# Nanobody variants against Coprococcus Prp

The starting design is a 123-residue nanobody (VHH) with no reliably predicted position on its target, the ribosomal processing cysteine protease Prp from Coprococcus. All structures and binding outcomes here come from computation, and none has been measured.

Target sequence: MINVSLFEDSNKNVVGFEVSGHAEYADPGMDIVCSAVSALTITVINSIEEQCDDDFYSDFHQETGYISLHFHGEPSDTALIILRLFRCGMMGLEESYGDYILITFKEV

Starting design: EVQLVESGGGLVQPGGSLRLSCAASGFTLGDYYMSWVRQAPGKGLEWIGRILQMGVTPYNPSLKSLVTISRDNSKNTLYLQMNSLRAEDTATYYCARARGISRGRPLLGMDYWGQGTTVTVSS

In silico complex, binder last:
């Protein structure tokens, strides 16, 4: 099971996330659910690094499949757009692979 | 056992070029954020840049025009190409693996370091 926590502000903007766990859809290296989640998550983090000037941190723990993104202040408008893409993509993956992905929304 | 071994350092003339290598073992290099860092004699650590999992390479703005970071996943090796070298580029150069990234503190979160390779730029 992949657990996705989406952190939302009072306006329902995604302002951060945590992803952890493994889908166990298939064997490692052949797991399309794990691959899709990883590609989306890493692309979002890399896009924020490349396109934004925000002060953020991200932790990565390979063995647990843990990846996180946190901002030190309010995300910029560009970062918020990229985070909306993350939300949209993850909700689409949960719709297709709901037995393997759980999304939880947390107000911050 | 995680190991990082830098090589390719040595004496080079001002204006010259040098390519440093970092051979990784005990882990797959492409699965981690990897950085190059240098320390000039008597100075603190200076972050040069990193390579992200999909090949994006953020650099220290003051060094961006002089350096290129790349990797060869088939050899599990990280590279630092340095061009137009100056005397102030004399330093010990390290590769490091990061557990995470922080834009404001680019040296934070590095869990394994190589022993370094020394570059001397001198006529």
């Amino acid at each position: 099971m992949i657990n996705v926590s989406l952190f939302e502000d009072s306006n329902k903007n995604v302002v951060g996330f945590e992803v952890s766990g493994h889908a166990e859809y298939a064997d490692p290296g052949m797991d399309i659910v794990c691959s899709a989640v990883s590609a989306l998550t890493i692309t979002v983090i890399n896009s924020i690094e490349e396109q934004c000037d925000d002060d953020f941190y991200s932790d990565f723990h390979q063995e647990t499949g843990y990846i996180s993104l946190h901002f030190h202040g309010e995300p910029s408008d560009t970062a918020l757009i990229i985070l909306r893409l993350f939300r949209c993509g993850m909700m689409g993956l949960e719709e297709s692979y709901g037995d393997y992905i759980l999304i939880t929304f947390k107000e911050v | 056992e995680v190991q990082l071994v830098e090589s390719g350092g040595g004496l080079v003339q001002p204006g010259g070029s040098l390519r440093l290598s970092c051979a990784a073992s005990g882990f797959t290099l492409g699965d981690y954020y990897m950085s190059w860092v240098r320390q000039a004699p008597g100075k603190g650590l200076e972050w040069i840049g990193r390579i992200l999992q999909m090949g994006v390479t953020p650099y220290n703005p003051s060094l961006k025009s002089l350096v290129t970071i790349s990797r060869d996943n088939s050899k599990n090796t990280l590279y630092l190409q340095m061009n137009s070298l100056r005397a102030e580029d004399t330093a010990t150069y390290y590769c490091a693996r990061a557990r995470g990234i922080s834009r404001g503190r680019p040296l934070l979160g590095m869990d394994y370091w190589g022993q370094g390779t020394t570059v001397t730029v001198s006529s």

Residues are numbered sequentially along each chain, not by an antibody scheme. Each candidate makes one replacement in the template, the best design up to that point, and is compared with it.

## Tyr33Leu

Tyr33 lies in the binder's CDR1, and its partners in the starting design are uncertain. Tyr33Leu is flagged as probably looser than the template in predicted binding. The candidate has no dependable pose either, so contacts cannot explain the difference. Tyrosine stays.

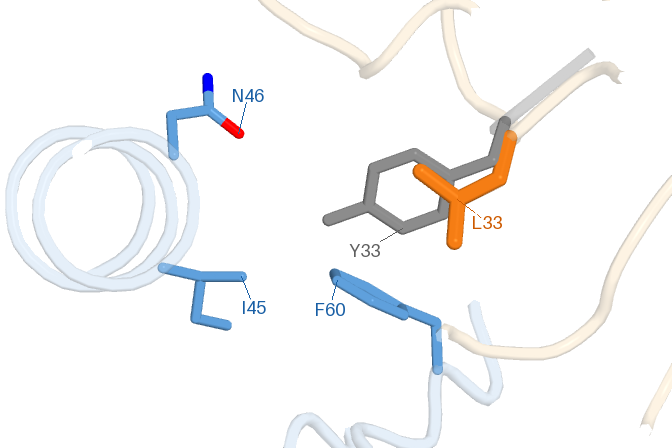
Tyr33Leu, with the old side chain gray, the new one orange, and target residues Ile45, Asn46 and Phe60 blue. Here and below, any dashes link polar atoms that lie close in one sampled model; the text goes by what most predictions agree on, which may be fewer bonds.

## Pro58Ser

Pro58, in CDR2, likewise has no assignable contacts. As long as Pro58Ser is included, the binder is expected to outbind the template. A defined pose emerges, with the serine hydrogen bonding to target Glu49. The hydroxyl offers a donor that proline lacks, and freeing the backbone from the ring may also help. This candidate becomes the template.

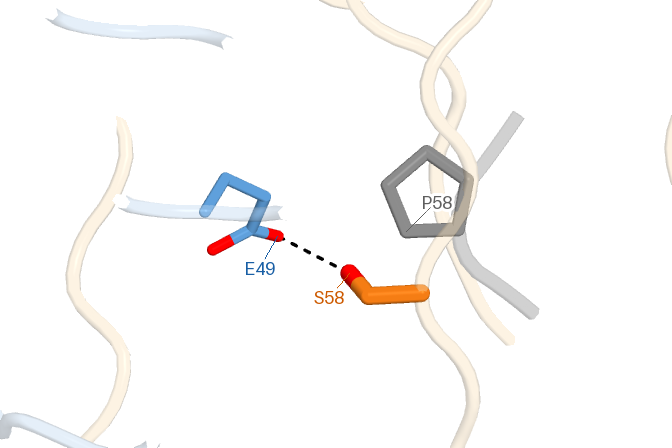
Pro58Ser with target Glu49.

## Ser102Ala

Ser102, in CDR3, only grazes the target's strand residues Phe56 and Tyr57. The Ser102Ala variant, set against the template, is predicted to be a roughly equivalent binder. Alanine makes the same faint contact, although binder Arg103 stops resting against target Asp55. The hydroxyl appears dispensable, and the template is unchanged.

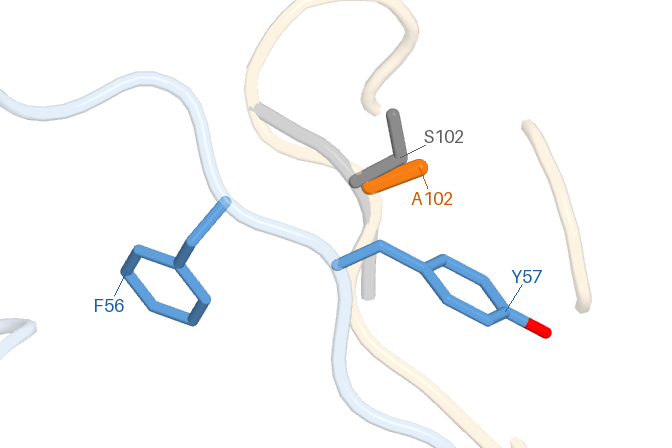
Ser102Ala with target Phe56 and Tyr57.

## Arg103Tyr

Arg103, in CDR3, forms a salt bridge with target Glu49 and hydrogen bonds to the target backbone at Glu49, Cys52, Asp53 and Asp54. It also lies against Asp53, Asp55 and Phe56, pairing backbones with the last. When Arg103Tyr is introduced, predicted binding is greatly weakened. No reliable pose remains, probably because tyrosine supplies neither the charge nor the multiple donors that suit this acidic loop. Arginine stays.

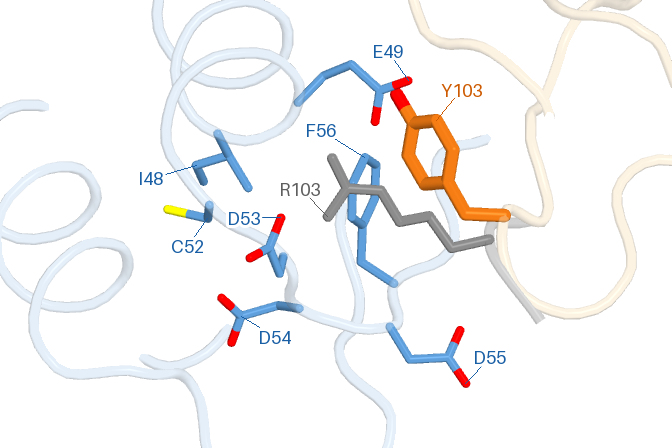
Arg103Tyr laid onto the template's pose, with target Ile48, Glu49 and Cys52 through Phe56.

## Leu52Phe

Leu52, in CDR2, sits against Asn46 and Glu49 on the target helix. The prediction flags Leu52Phe as probably looser than the template. Phenylalanine touches target Ile42 instead, while binder Met54 loses its contacts with Thr43 and Asn46. The larger ring seems to shift CDR2 on the helix, and it is not kept.

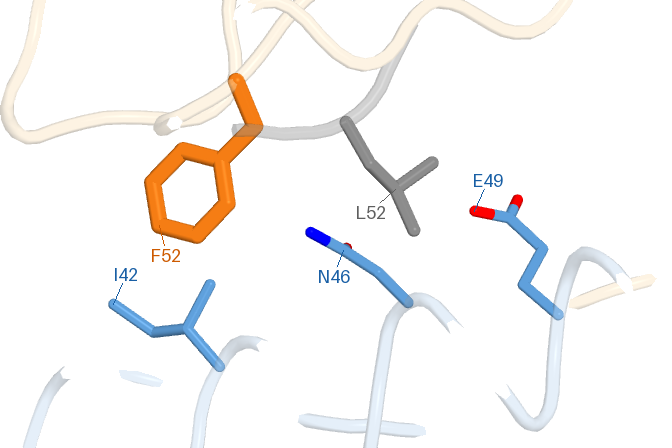
Leu52Phe with target Ile42, Asn46 and Glu49.

## Ser58Met

The binder's Ser58 hydrogen bonds to target Glu49. With Ser58Met included, the binder is expected to underperform the template by a wide margin. Its placement becomes uncertain. Methionine, like proline, has no hydroxyl to offer the carboxylate, which suggests that this position needs a small donor. Serine stays.

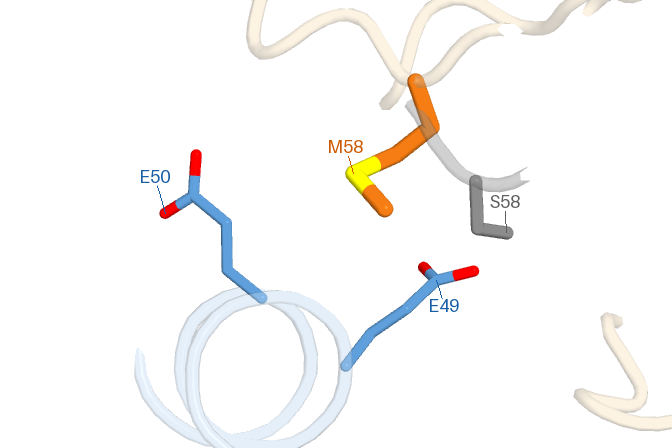
Ser58Met with target Glu49 and Glu50.

## Gln53Tyr

Gln53, in CDR2, rests on target Ile42. Set against the template, the Gln53Tyr variant is modelled as a much weaker binder. It has no settled pose, perhaps because a rigid aromatic ring cannot fit where the flexible glutamine meets the helix. The template stands.

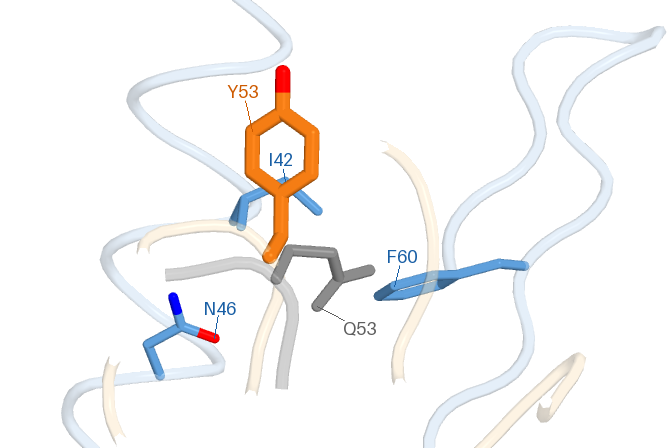
Gln53Tyr with target Ile42, Asn46 and Phe60.

## Gln53Ser

This candidate shortens the same glutamine, which touches target Ile42, to serine. When Gln53Ser enters the template, computed binding falls sharply. Again the binder cannot be placed reliably. Serine is probably too short to reach Ile42, so avoiding bulk does not seem to be enough here. Glutamine stays.

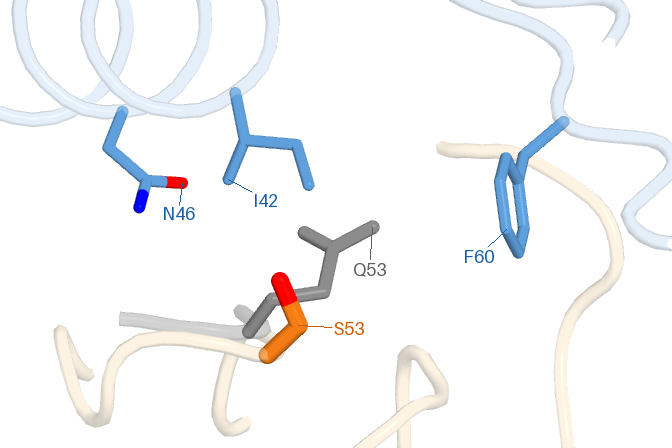
Gln53Ser with target Ile42, Asn46 and Phe60.

## Met54Thr

Met54, in CDR2, lies across target Ile42, Thr43 and Asn46, and its backbone hydrogen bonds to Asn46. Met54Thr is flagged as probably far looser in predicted binding than the template. No clear pose survives. A short, branched threonine presumably cannot span a helical turn as methionine does, and it is not kept.

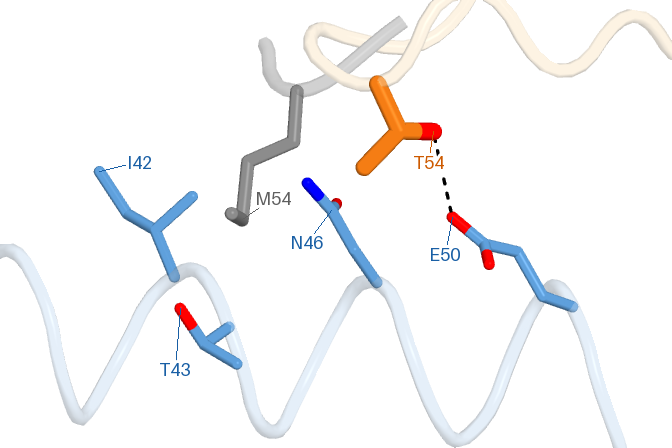
Met54Thr with target Ile42, Thr43, Asn46 and Glu50.

## Tyr33Leu in the Pro58Ser template

In the current template, binder Tyr33 hydrogen bonds to the target's Ser58. As long as Tyr33Leu is present, the binder is predicted to fall far short of the template. The pose becomes undefined. Leucine lacks both the hydroxyl and the aromatic ring, and either loss could explain why it fares poorly in both backgrounds. Tyrosine stays.

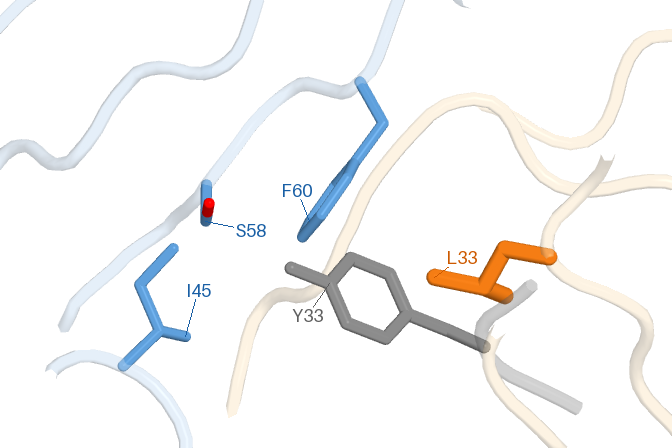
Tyr33Leu with target Ile45, Ser58 and Phe60.

## Val56Ser

Binder Val56, in CDR2, nestles against target Asn46, Glu49 and Glu50. The Val56Ser variant is computed to be a much weaker binder than the template. It has no trustworthy pose. Although these target residues are polar, valine probably covers their carbon portions in a way that serine cannot. Valine stays.

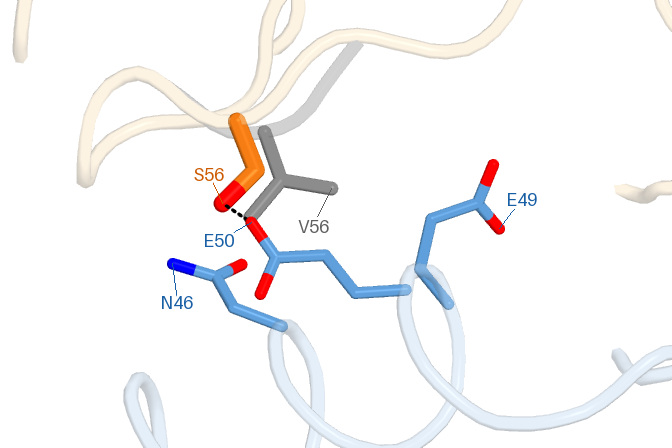
Val56Ser with target Asn46, Glu49 and Glu50.

## Ser102Gly

Binder Ser102 makes only glancing contact with target Phe56 and Tyr57. When Ser102Gly is introduced, predicted binding is left essentially unchanged. Glycine skims the same residues, while binder Arg103 loses its hydrogen bond to the target's Asp53 backbone. Together with the alanine result, this suggests that the side chain contributes little. The template keeps serine.

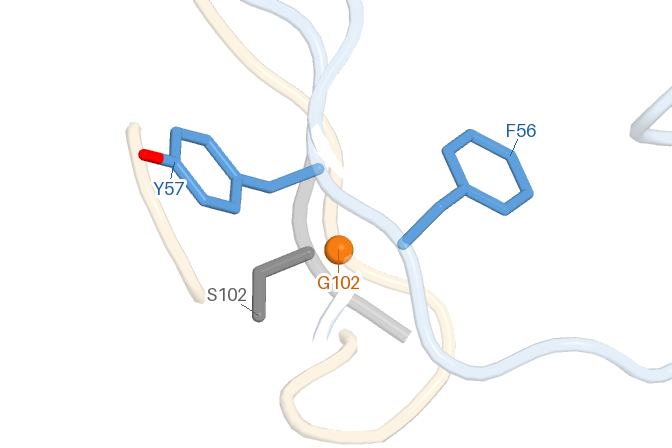
Ser102Gly with target Phe56 and Tyr57.

## Arg50Leu

Arg50, in CDR2, forms a salt bridge with target Glu49. The prediction marks Arg50Leu as probably much looser than the template. The binder no longer has a definite position. Leucine likely leaves the carboxylate short of a countercharge within the interface, even with binder Arg103 still present. Arginine stays.

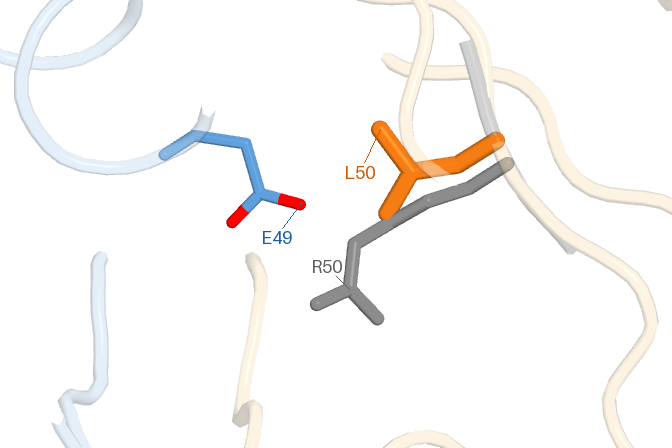
Arg50Leu with target Glu49.

## Gly104Lys

Gly104, in CDR3, hydrogen bonds through its backbone to target Asp55. With Gly104Lys included, the binder is expected to outbind the template. Lysine now lies against Asp55, while the backbone bond and binder Arg103's contact with that aspartate both disappear. A positive charge beside the acidic loop plausibly helps, although no salt bridge is seen. Pro58Ser/Gly104Lys becomes the template.

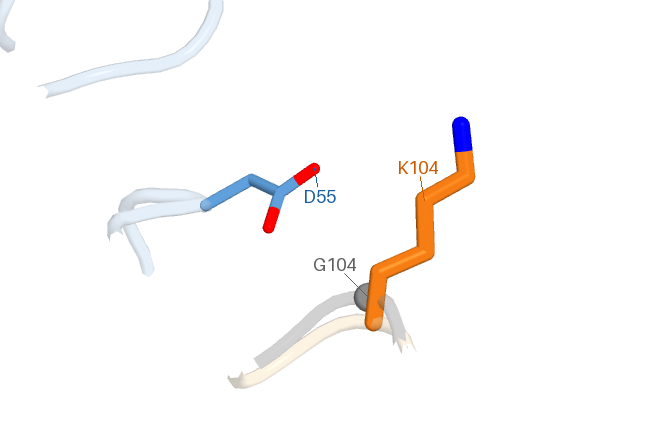
Gly104Lys with target Asp55.

## Val56Ala

Binder Val56 still contacts target Asn46, Glu49 and Glu50. The Val56Ala variant, set against the new template, is predicted to be a weaker binder. Alanine reaches only Asn46, and binder Met54 loses touch with target Thr43. As with serine, the likely cost is reduced nonpolar coverage of the helix. Valine stays.

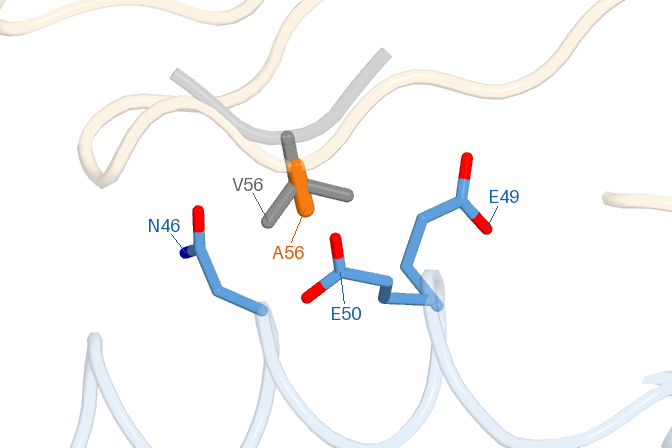
Val56Ala with target Asn46, Glu49 and Glu50.

## Leu108Tyr

Leu108, in CDR3, just brushes target Tyr57. When Leu108Tyr is introduced, modelled binding is greatly improved. Tyrosine rests against target Asp59 and hydrogen bonds to it, probably because its length and polar tip suit a carboxylate that leucine cannot engage.

Elsewhere, binder Gln53 gains a backbone hydrogen bond to target Asn46. Binder Arg103 regains contact with target Asp55 but loses its bond to the Asp53 backbone. Some of the benefit may therefore come from a wider settling of the interface. Pro58Ser/Gly104Lys/Leu108Tyr becomes the template.

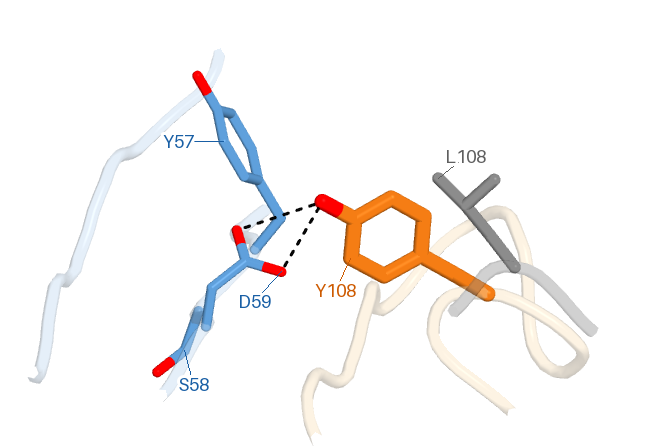
Leu108Tyr with target Tyr57, Ser58 and Asp59.

## Ile101Thr

Ile101, in CDR3, presses against target Phe56 and shares a backbone hydrogen bond with target Ser58. Ile101Thr is flagged as probably far looser than the template in computed binding. The backbone bond survives, but the Phe56 contact goes, and binder Val56 comes away from target Asn46 and Glu49. Hydrophobic contact with the ring appears to steady the broader interface. Isoleucine stays.

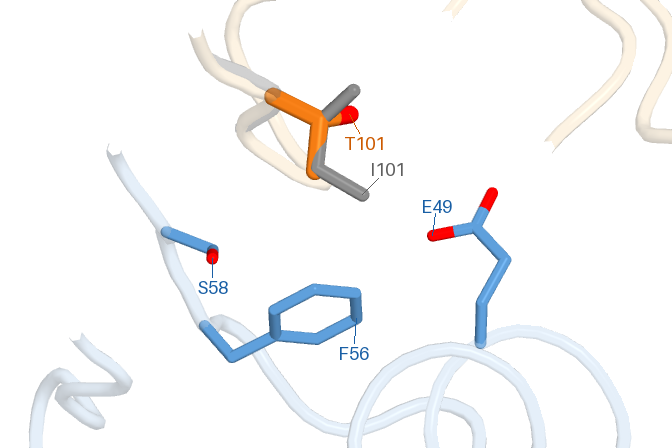
Ile101Thr with target Glu49, Phe56 and Ser58.

## Gln53Asn

Binder Gln53 now touches target Ile42 and hydrogen bonds to Asn46 through both side chain and backbone. As long as Gln53Asn is included, the binder is expected to trail the template by a long way. Asparagine keeps the Ile42 contact and the side-chain bond but loses the backbone bond. Binder Met54 also lets go of target Asn46, and binder Val56 of target Glu49. Read alongside tyrosine and serine, this suggests that glutamine's length and shape hold CDR2 at a favorable spacing. The template stands.

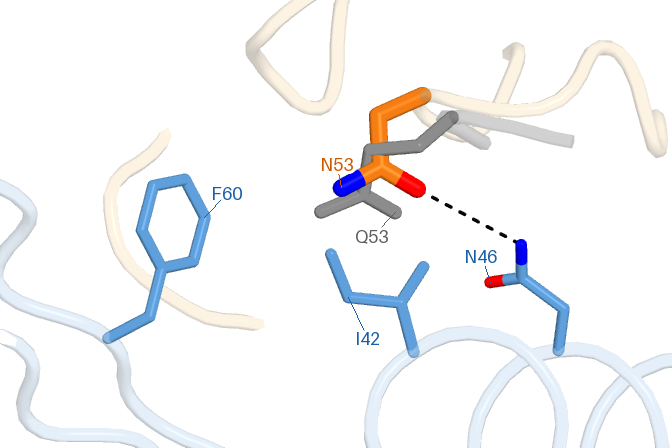
Gln53Asn with target Ile42, Asn46 and Phe60.

## Gly100Lys

Gly100, in CDR3, makes only marginal contact with target Ser58 and Asp59. Set against the template, the Gly100Lys variant is a much weaker binder in the prediction. Lysine lies against Asp59, and binder Tyr33 gains a hydrogen bond to target Ser58. However, binder Tyr32, Gln53 and Tyr108 lose hydrogen bonds to target Gln62, Asn46 and Asp59, respectively. The added bulk probably displaces Tyr108 and nudges the whole binder. Glycine stays.

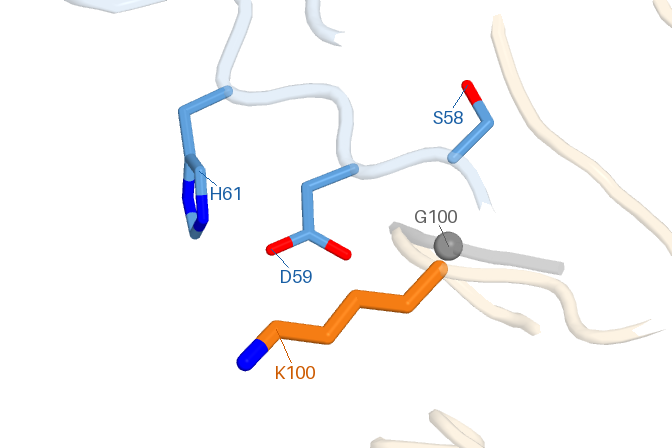
Gly100Lys with target Ser58, Asp59 and His61.

## Pro58Ser/Gly104Lys/Leu108Tyr

The best design overall carries Pro58Ser/Gly104Lys/Leu108Tyr. It is predicted to bind far better than the starting design, and its modelled interface is well defined.

Final design: EVQLVESGGGLVQPGGSLRLSCAASGFTLGDYYMSWVRQAPGKGLEWIGRILQMGVTSYNPSLKSLVTISRDNSKNTLYLQMNSLRAEDTATYYCARARGISRKRPLYGMDYWGQGTTVTVSS

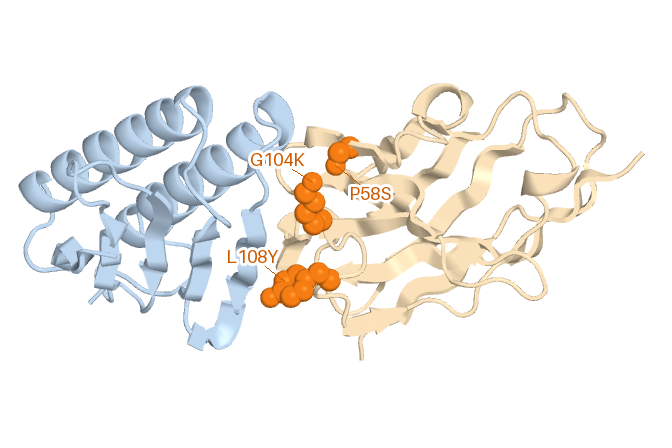
The whole final complex, with the target pale blue, the binder pale orange and the Pro58Ser/Gly104Lys/Leu108Tyr side chains as orange spheres.

## What this target wants from a binder

Along the target helix from Ile42 to Glu50, the predictions favor a closely fitted CDR2. Binder Leu52, Met54 and Val56 supply nonpolar cover, while Gln53 and the Met54 backbone hydrogen bond to target Asn46. Target Glu49 is best met by positive charges and a small donor, provided by binder Arg50, Arg103 and Ser58.

At the target's acidic loop and the strand that follows, they favor a CDR3 that combines backbone pairing with complementary side chains. Binder Arg99, Ile101 and Arg103 pair with the backbones of target Phe60, Ser58 and Phe56, respectively. Arg103 also bonds to the target backbone at Ile48, Cys52 and Asp54, and Arg99 forms a salt bridge with target Glu63. The preferred side chains include hydrophobic Ile101 on target Phe56, positive Lys104 beside target Asp55, and Tyr108 as a long donor to target Asp59. In CDR1, Tyr32 and Tyr33 rest on target Phe60, with Tyr32 also bonding to target Gln62.

The predictions disfavor removing the arginine at binder position 50 or 103, shortening 53, 54 or 56, adding bulk at 52, 53, 58 or 100, making 101 polar, and exchanging Tyr33 for leucine. Added positive charge depends on placement, since lysine is favored at 104 and strongly disfavored at 100. Position 102 accepts serine, alanine or glycine with little predicted difference.